Client: How does the starting minibinder sit on its target, a bacterial ROK family protein?

Target: MVGVDIGGTKVNAGRVCGENLLDSYLSKIPPDAEHNAQSVIDVVINTIAKVFTSEVEGIGVGIPSVADREKGIVYDVQNIKSWQEIHLKEILEAEFKVPVFIDNDANCFAIGQRLYGKGKQYENFVGITIGTGIGGGIINKGSLLKDSNCGAGEFGMLPYLDGILEDYCSGQFFIKKIGVEDVEILKRARNNNKDAINIYKQFGKHLGVAIKSIMYTLDPEVIIIAGSIISAREFFEKAMWDEIKTFAFTQSAKKIKIEWSETEGDFQVFGAAAVYLDRSSNL

Starting design: MNLKDLSPEERRELYARLRANDDLSDREAHAFRILAHLAGLSAAEWADRREHMRRWRERRARR

Predicted complex (target, then binder):
Amino acid sequence: MVGVDIGGTKVNAGRVCGENLLDSYLSKIPPDAEHNAQSVIDVVINTIAKVFTSEVEGIGVGIPSVADREKGIVYDVQNIKSWQEIHLKEILEAEFKVPVFIDNDANCFAIGQRLYGKGKQYENFVGITIGTGIGGGIINKGSLLKDSNCGAGEFGMLPYLDGILEDYCSGQFFIKKIGVEDVEILKRARNNNKDAINIYKQFGKHLGVAIKSIMYTLDPEVIIIAGSIISAREFFEKAMWDEIKTFAFTQSAKKIKIEWSETEGDFQVFGAAAVYLDRSSNL
Amino acid sequence: MNLKDLSPEERRELYARLRANDDLSDREAHAFRILAHLAGLSAAEWADRREHMRRWRERRARR
């Protein structure tokens, strides 16, 4: 099978057999992507073609937007402005003659954890990715949550303080609220700068609020966290747990598990392939 | 049947039964292909699965 990660700047495709990556290819999103939908489609097709063989049984695609999962239609794709409405499933099925399944990158992360990662032993969990933004995917009874409008797991969009949770629980906190990027704050904190350490304590408290919001709504067995933010874990994790301990139900706060996933660059390819397996396993 | 509802042991058992059948139906061949990704196959088992599917396709193409 082929997994495809369509990101903001890159397209990564890999041929996967179980837990093994047999081949991979990385392309850049073309510089005219804002104004040329077909140019981006051609890059996606050519990237897949580099790893595609006659033995490939299907394709899974992760993308930072999905509006019709069943038809595989994507609307208003973040970072690909020319992709206002793309029938991507139909296009790729016509080209490669295999089943194609599409979901958002956060759902790809969550089902990837369920099949290949730290979620293998859990039936009900939430996967969250924390980088420049925050994304969430919900696993219910061992599969991606069946939603009605492809909108489940948008925890970053929840109203919080003067904005949304993403403004406080991602790289946006450092840019928008602190005015200094997370990589610079991390360097300062590692050098025992008191202000940088306090900034991470604030971040940890905000992240703890996000986790409690998930716990109040979904009551998961575990929350699996990945993304660039893990590099700073030592500076914010205590404040995060201190906030989680304020959860209204003391026994739930004692039982909740947090797993930290140090995913490698190819995990997004495996997450996309896991979408294919999730959708193809119901006979 | 949802193959993800099978235990790891049940997946391995079903895989082994389908592997022993040289005349898989299209539905059985699909199940066999999906199970290979879920059953935790070794590199040797992946090579065996590829060869088994190659022979199955050839037999169907000659009919």
């Amino acid at each position: 099978m082929v997994g495809v990660d369509i990101g903001g700047t890159k397209v990564n495709a890999g041929r996967v057999c179980g837990e093994n990556l047999l081949d991979s290819y990385l392309s850049k999103i073309p510089p005219d992507a804002e104004h040329n939908a077909q140019s981006v489609i051609d890059v996606v097709i050519n990237t897949i073609a580099k790893v595609f063989t006659s033995e490939v049984e299907g394709i899974g695609v992760g993308i930072p937007s999905v509006a019709d999962r069943e038809k595989g239609i994507v609307y208003d794709v973040q970072n690909i402005k020319s992709w206002q409405e793309i029938h991507l499933k139909e296009i790729l099925e016509a080209e490669f003659k295999v089943p194609v399944f599409i979901d958002n990158d956060a759902n790809c992360f969550a089902i990837g954890q369920r099949l290949y990662g730290k979620g293998k032993q859990y039936e009900n969990f939430v996967g969250i990715t924390i980088g420049t933004g925050i994304g969430g995917g919900i696993i219910n009874k061992g599969s991606l949550l069946k939603d009605s409008n492809c909108g489940a797991g948008e925890f970053g969009m929840l109203p919080y303080l003067d904005g949304i949770l993403e403004d406080y629980c991602s790289g946006q906190f450092f840019i928008k609220k602190i005015g200094v990027e997370d990589v610079e704050i991390l360097k300062r904190a590692r050098n025992n700068n008191k202000d940088a350490i306090n900034i991470y304590k604030q971040f940890g408290k905000h992240l703890g609020v996000a986790i409690k919001s998930i716990m109040y709504t979904l009551d998961p067995e575990v929350i699996i966290i990945a993304g660039s933010i893990i590099s700073a874990r030592e500076f914010f994790e205590k404040a995060m747990w201190d906030e989680i301990k304020t959860f209204a139900f003391t026994q739930s706060a004692k039982k909740i598990k947090i797993e930290w996933s140090e995913t490698e660059g190819d995990f997004q390819v495996f997450g996309a392939a896991a979408v294919y397996l999730d959708r193809s396993s119901n006979l | 049947m949802n193959l993800k509802d099978l235990s790891p042991e049940e997946r391995r058992e079903l895989y082994a039964r389908l592997r022993a059948n040289d005349d898989l139906s299209d539905r059985e061949a699909h199940a066999f292909r999906i199970l290979a990704h879920l059953a935790g196959l070794s590199a040797a088992e992946w090579a065996d699965r590829r060869e088994h599917m190659r022979r199955w396709r050839e037999r169907r193409a000659r009919r």

Consultant: All structures and binding outcomes here are computed, and none is measured. The binder's opening loop runs along target Ser281 and Leu283. Its second helix rests Ile34 on target Tyr276, Leu277, Ser280 and Ser281, while His37 lies against target Met1 and Leu277. Its third helix puts Trp46 on target Cys17 and arginines beside target Glu55 and Glu57.

Client: What does K4H+A31G do?

Consultant: The mutant is predicted to bind worse, with no reliable placement. Binder Lys4 originally pairs with target Asp278 and hydrogen-bonds to Ser143, while binder Ala31 touches target Leu283. Histidine is mostly uncharged and glycine can loosen a helix, so either could contribute.

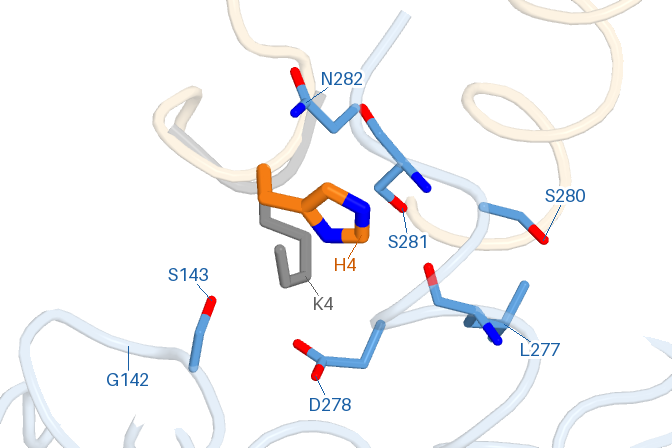
K4H overlaid on the earlier pose near target Ser143 and Asp278, with the old side chain gray, the new one orange and target residues blue. These views use one predicted model apiece and draw its polar contacts as dashes; only those that persist from model to model count as bonds in the text.

Client: And M1W+R27V+R33I+L38F?

Consultant: Predicted binding is reduced, and the pose is uncertain. Valine cannot reproduce binder Arg27's side-chain hydrogen bond to the target Leu283 backbone, and isoleucine removes a positive charge beside target Glu57. The added aromatic bulk could also matter.

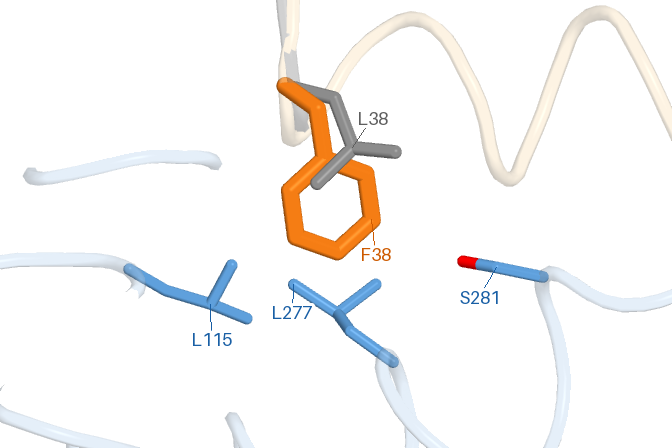
L38F overlaid on the earlier pose near target Leu115, Leu277 and Ser281.

Client: What about R27F+I34S+W46E+R49H?

Consultant: This is computed to be unfavorable, without a dependable pose. It replaces the side chains behind binder Ile34's helix packing, Trp46's contact with target Cys17 and Arg49's salt bridge to target Glu57, so no single cause stands out.

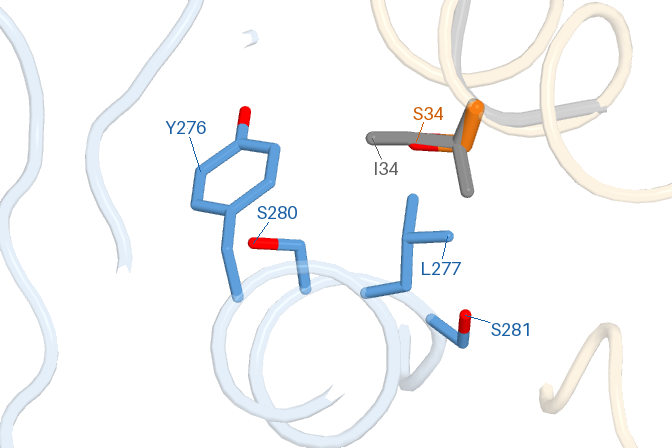
I34S overlaid on the earlier pose near target Tyr276, Leu277, Ser280 and Ser281.

Client: How does L3N+I34Y fare?

Consultant: It is expected to hurt, and its placement is unclear. Binder Leu3, which lies against target Ser281 and Leu283, turns polar, while tyrosine may be too large for Ile34's space.

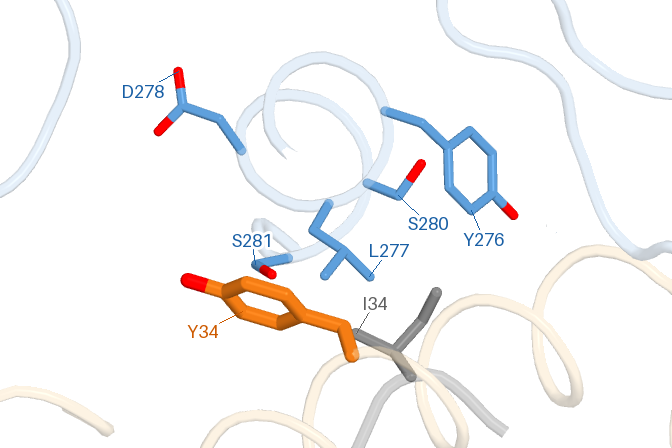
I34Y overlaid on the earlier pose near target Tyr276, Leu277 and Ser281.

Client: And L3F alone?

Consultant: Predicted binding is reduced, with no trustworthy pose. Binder Leu3 combines side-chain packing with a backbone hydrogen bond to target Ser281. Phenylalanine is also hydrophobic, which suggests that shape matters here.

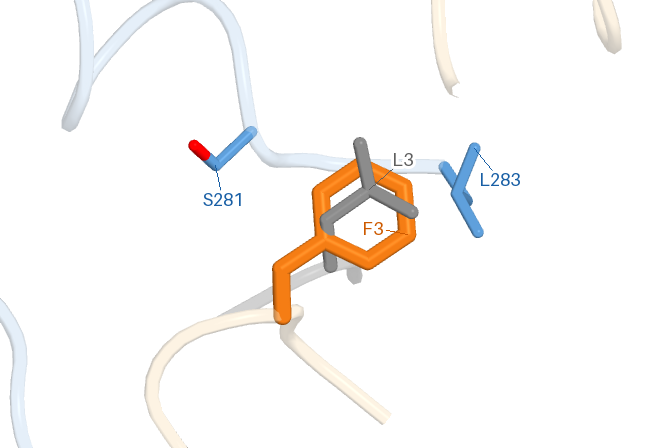
L3F beside target Ser281 and Leu283.

Client: What happens with L3V+I34L?

Consultant: The mutant is predicted to bind worse and finds no convincing position. Valine shortens the binder's reach toward target Leu283, and leucine moves the branch point facing target Leu277. Either could spoil a close fit.

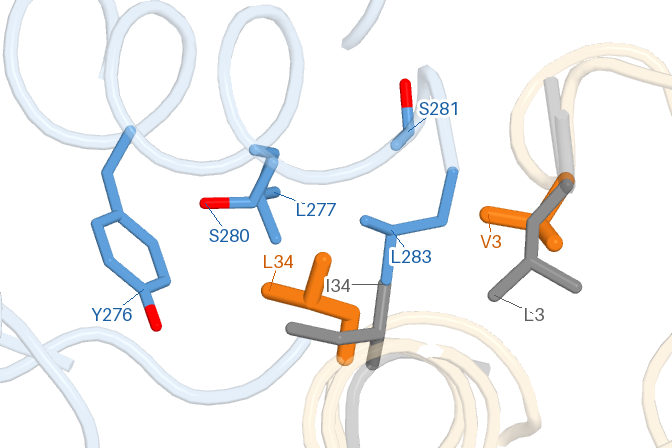
L3V+I34L near target Tyr276, Leu277, Ser281 and Leu283.

Client: And A31V?

Consultant: It is computed to be unfavorable, leaving the pose unresolved. Binder Ala31 touches target Leu283 with just a methyl group. Valine may crowd that contact, and it suits helices less well.

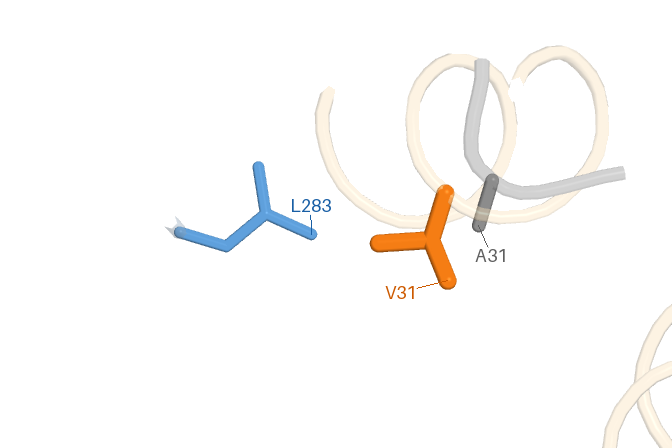
A31V beside target Leu283.

Client: What does R33K+R50H give?

Consultant: Predicted binding is greatly improved, and this becomes the current lead. Binder Lys33 keeps arginine's contact with target Glu57, while His50 settles against target Glu55, which Arg50 only grazes. Binder His37 also gains packing against target Glu57. A closer fit to this acidic patch may explain the gain, though neither substitution can be credited separately.

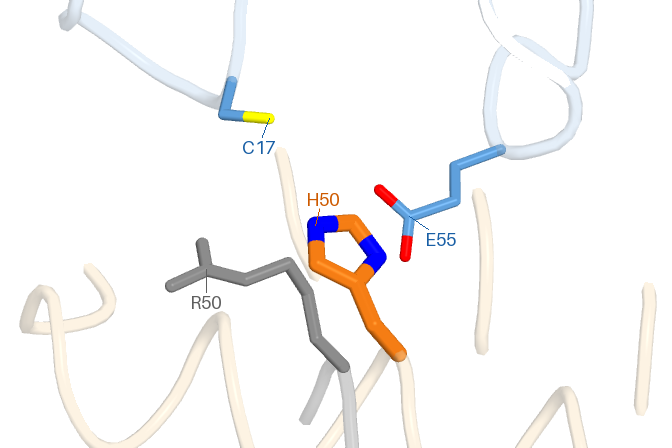
R50H near target Cys17 and Glu55.

Client: And K4L on that lead?

Consultant: It is expected to help, and it is carried forward. Binder Leu4 gives up lysine's salt bridge to target Asp278 and hydrogen bond to Ser143, but still lies against Asp278 and Ser281, and its backbone now hydrogen-bonds to target Arg114. Perhaps this partly enclosed spot accommodates leucine more easily than a charge. The gain comes even though binder His37 loses its contacts with target Glu57 and binder Arg11 approaches the like-charged Arg114.

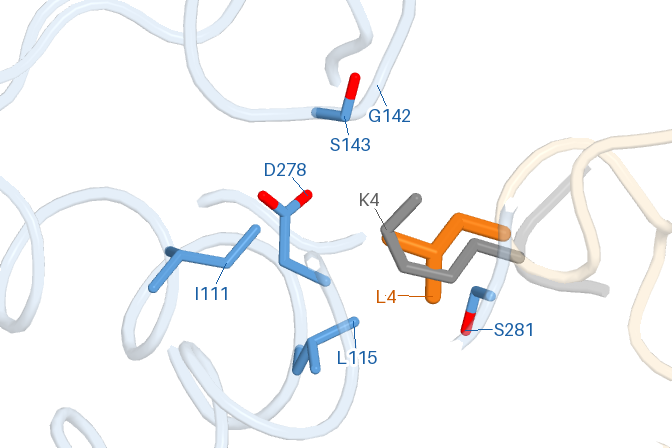
K4L among target Ile111, Leu115, Ser143, Asp278 and Ser281.

Client: What about L4H+L38R?

Consultant: This mutant is predicted to bind far worse, with no credible placement. Binder Leu4 becomes polar, and Leu38, which skims target Leu115 and Leu277, becomes charged. Both changes plausibly clash with that partly hydrophobic surface.

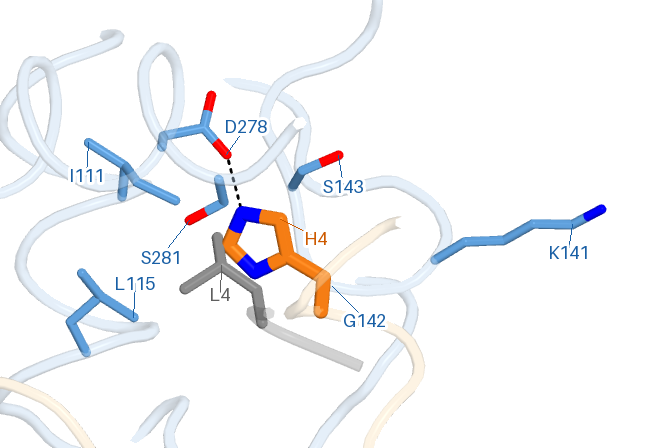
L4H among target Ile111, Leu115, Ser143 and Asp278.

Client: And L4I+I34V?

Consultant: Predicted binding is reduced. Binder Ile4 packs against target Leu115, Asp278 and Ser281 but lacks the backbone bond to Arg114. The shorter binder Val34 touches target Ser280 and Ser281 but loses Tyr276 and Leu277. Either loss could be responsible.

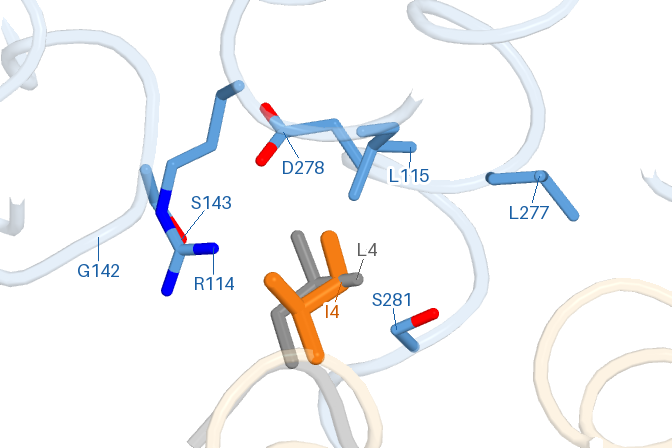
L4I among target Arg114, Leu115, Asp278 and Ser281.

Client: How does K33R+H37E+R49Y+H50R do?

Consultant: It is computed to be strongly unfavorable. Binder Arg33 gains a salt bridge to target Glu57, but Tyr49 loses one, and Arg50 only brushes target Glu55. Binder Glu37 retains histidine's contacts while bringing negative charge near the acidic patch. The mutant also undoes R33K+R50H, which may account for part of the drop.

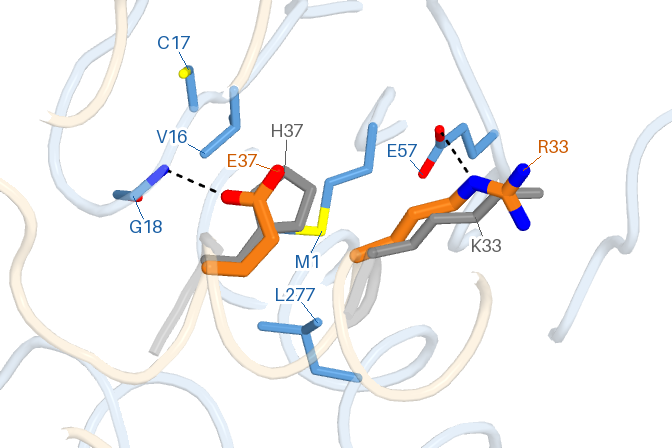
H37E+K33R near target Met1, Gly18, Glu57 and Leu277.

Client: And A36S+A47E+E51Q+R57K?

Consultant: The mutant is predicted to bind better and becomes the current lead. Binder positions 36, 47 and 51 make no lasting target contact before or after. Binder Arg57, by now paired with target Glu57, gives way to a lysine that hardly reaches it. These contacts do not explain the gain.

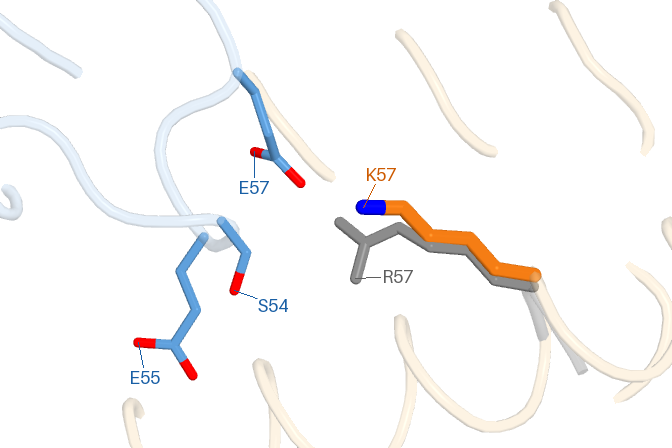
R57K near target Ser54, Glu55 and Glu57.

Client: What does R27Y+H37L+W46Y+M53A do?

Consultant: It is expected to hurt badly, and no dependable pose emerges. Binder Arg27 and Met53 make only glancing contacts in the lead. Likelier causes are losing His37's side-chain hydrogen bond to the target Gly18 backbone or shrinking the ring against target Cys17.

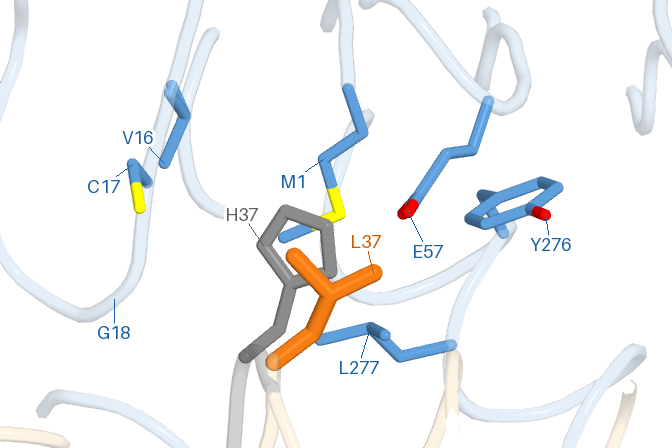
H37L near target Met1, Gly18 and Leu277.

Client: And L4F+K33D+W46N+R54M?

Consultant: Predicted binding is sharply reduced, with the placement in doubt. The binder gains bulk at position 4, puts an acid beside target Glu57, loses its ring against target Cys17 and gives up Arg54's salt bridge to target Glu55. Any of these could contribute.

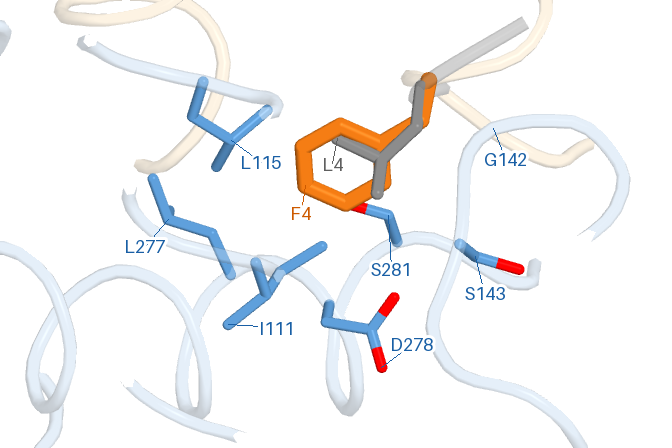
L4F overlaid on the earlier pose near target Leu115, Asp278 and Ser281.

Client: What about L4A?

Consultant: It is predicted to bind worse. Binder Ala4 scarcely reaches target Leu115 and Ser281, and loses the Asp278 contact and the backbone bond to Arg114. New contacts between binder Asn2 and target Asn282 do not compensate. Leucine's advantage therefore seems to involve filling the space, beyond simply removing a charge.

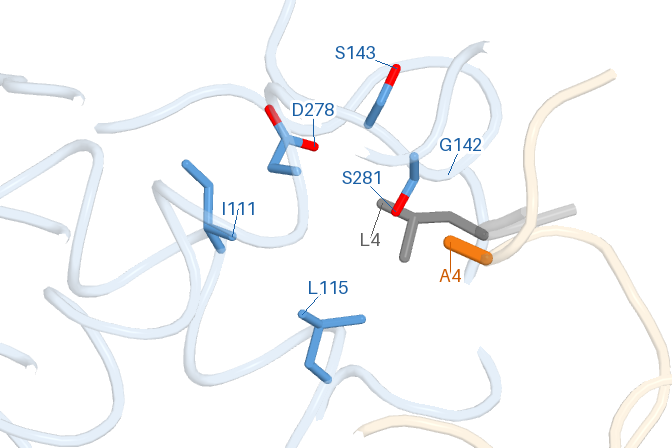
L4A among target Ile111, Leu115, Asp278 and Ser281.

Client: Which design comes out best overall?

Consultant: The one carrying K4L+R33K+A36S+A47E+R50H+E51Q+R57K. It is predicted to bind far better than the start, with a confidently modelled interface.

Final design: MNLLDLSPEERRELYARLRANDDLSDREAHAFKILSHLAGLSAAEWEDRHQHMRRWKERRARR

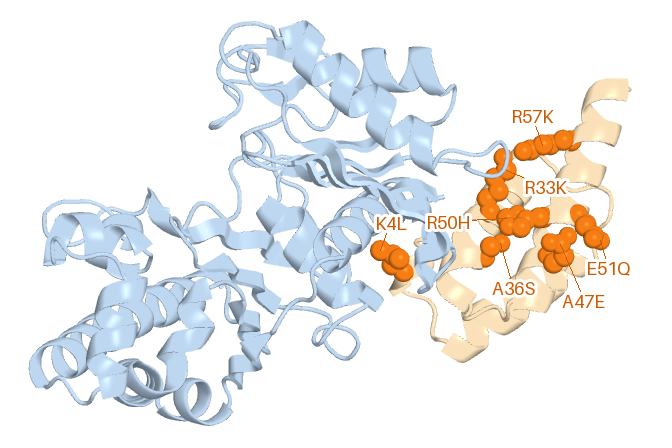
The final complex, with the target pale blue, the binder pale orange and side chains that differ from the start as orange spheres.

Client: So what does this target want from a binder?

Consultant: The predictions favor closely fitted aliphatic side chains around its C-terminal end: binder Leu3 and a small Ala31 against target Leu283, Leu4 between target Leu115, Asp278 and Ser281, and Ile34 on target Tyr276 and Leu277. Single substitutions support the choices at binder positions 3, 4 and 31, while Ile34's support comes from combined changes.

The best model also has hydrogen bonds from the binder's opening backbone to target Arg114, Ser281 and Leu283, and from binder His30 and His37 to the backbones of target Ser280 and Gly18. Binder Trp46 covers target Cys17. At the acidic patch, binder Lys33 and Arg49 meet target Glu57, and His50 and Arg54 meet target Glu55.

The predictions disfavor extra bulk at binder positions 3 and 31 and a small side chain at 4. Less directly, they argue against reshaping Ile34, replacing Trp46 or placing acids near target Glu57. Salt bridges alone are a poor guide, since predicted binding improves in mutants that give one up.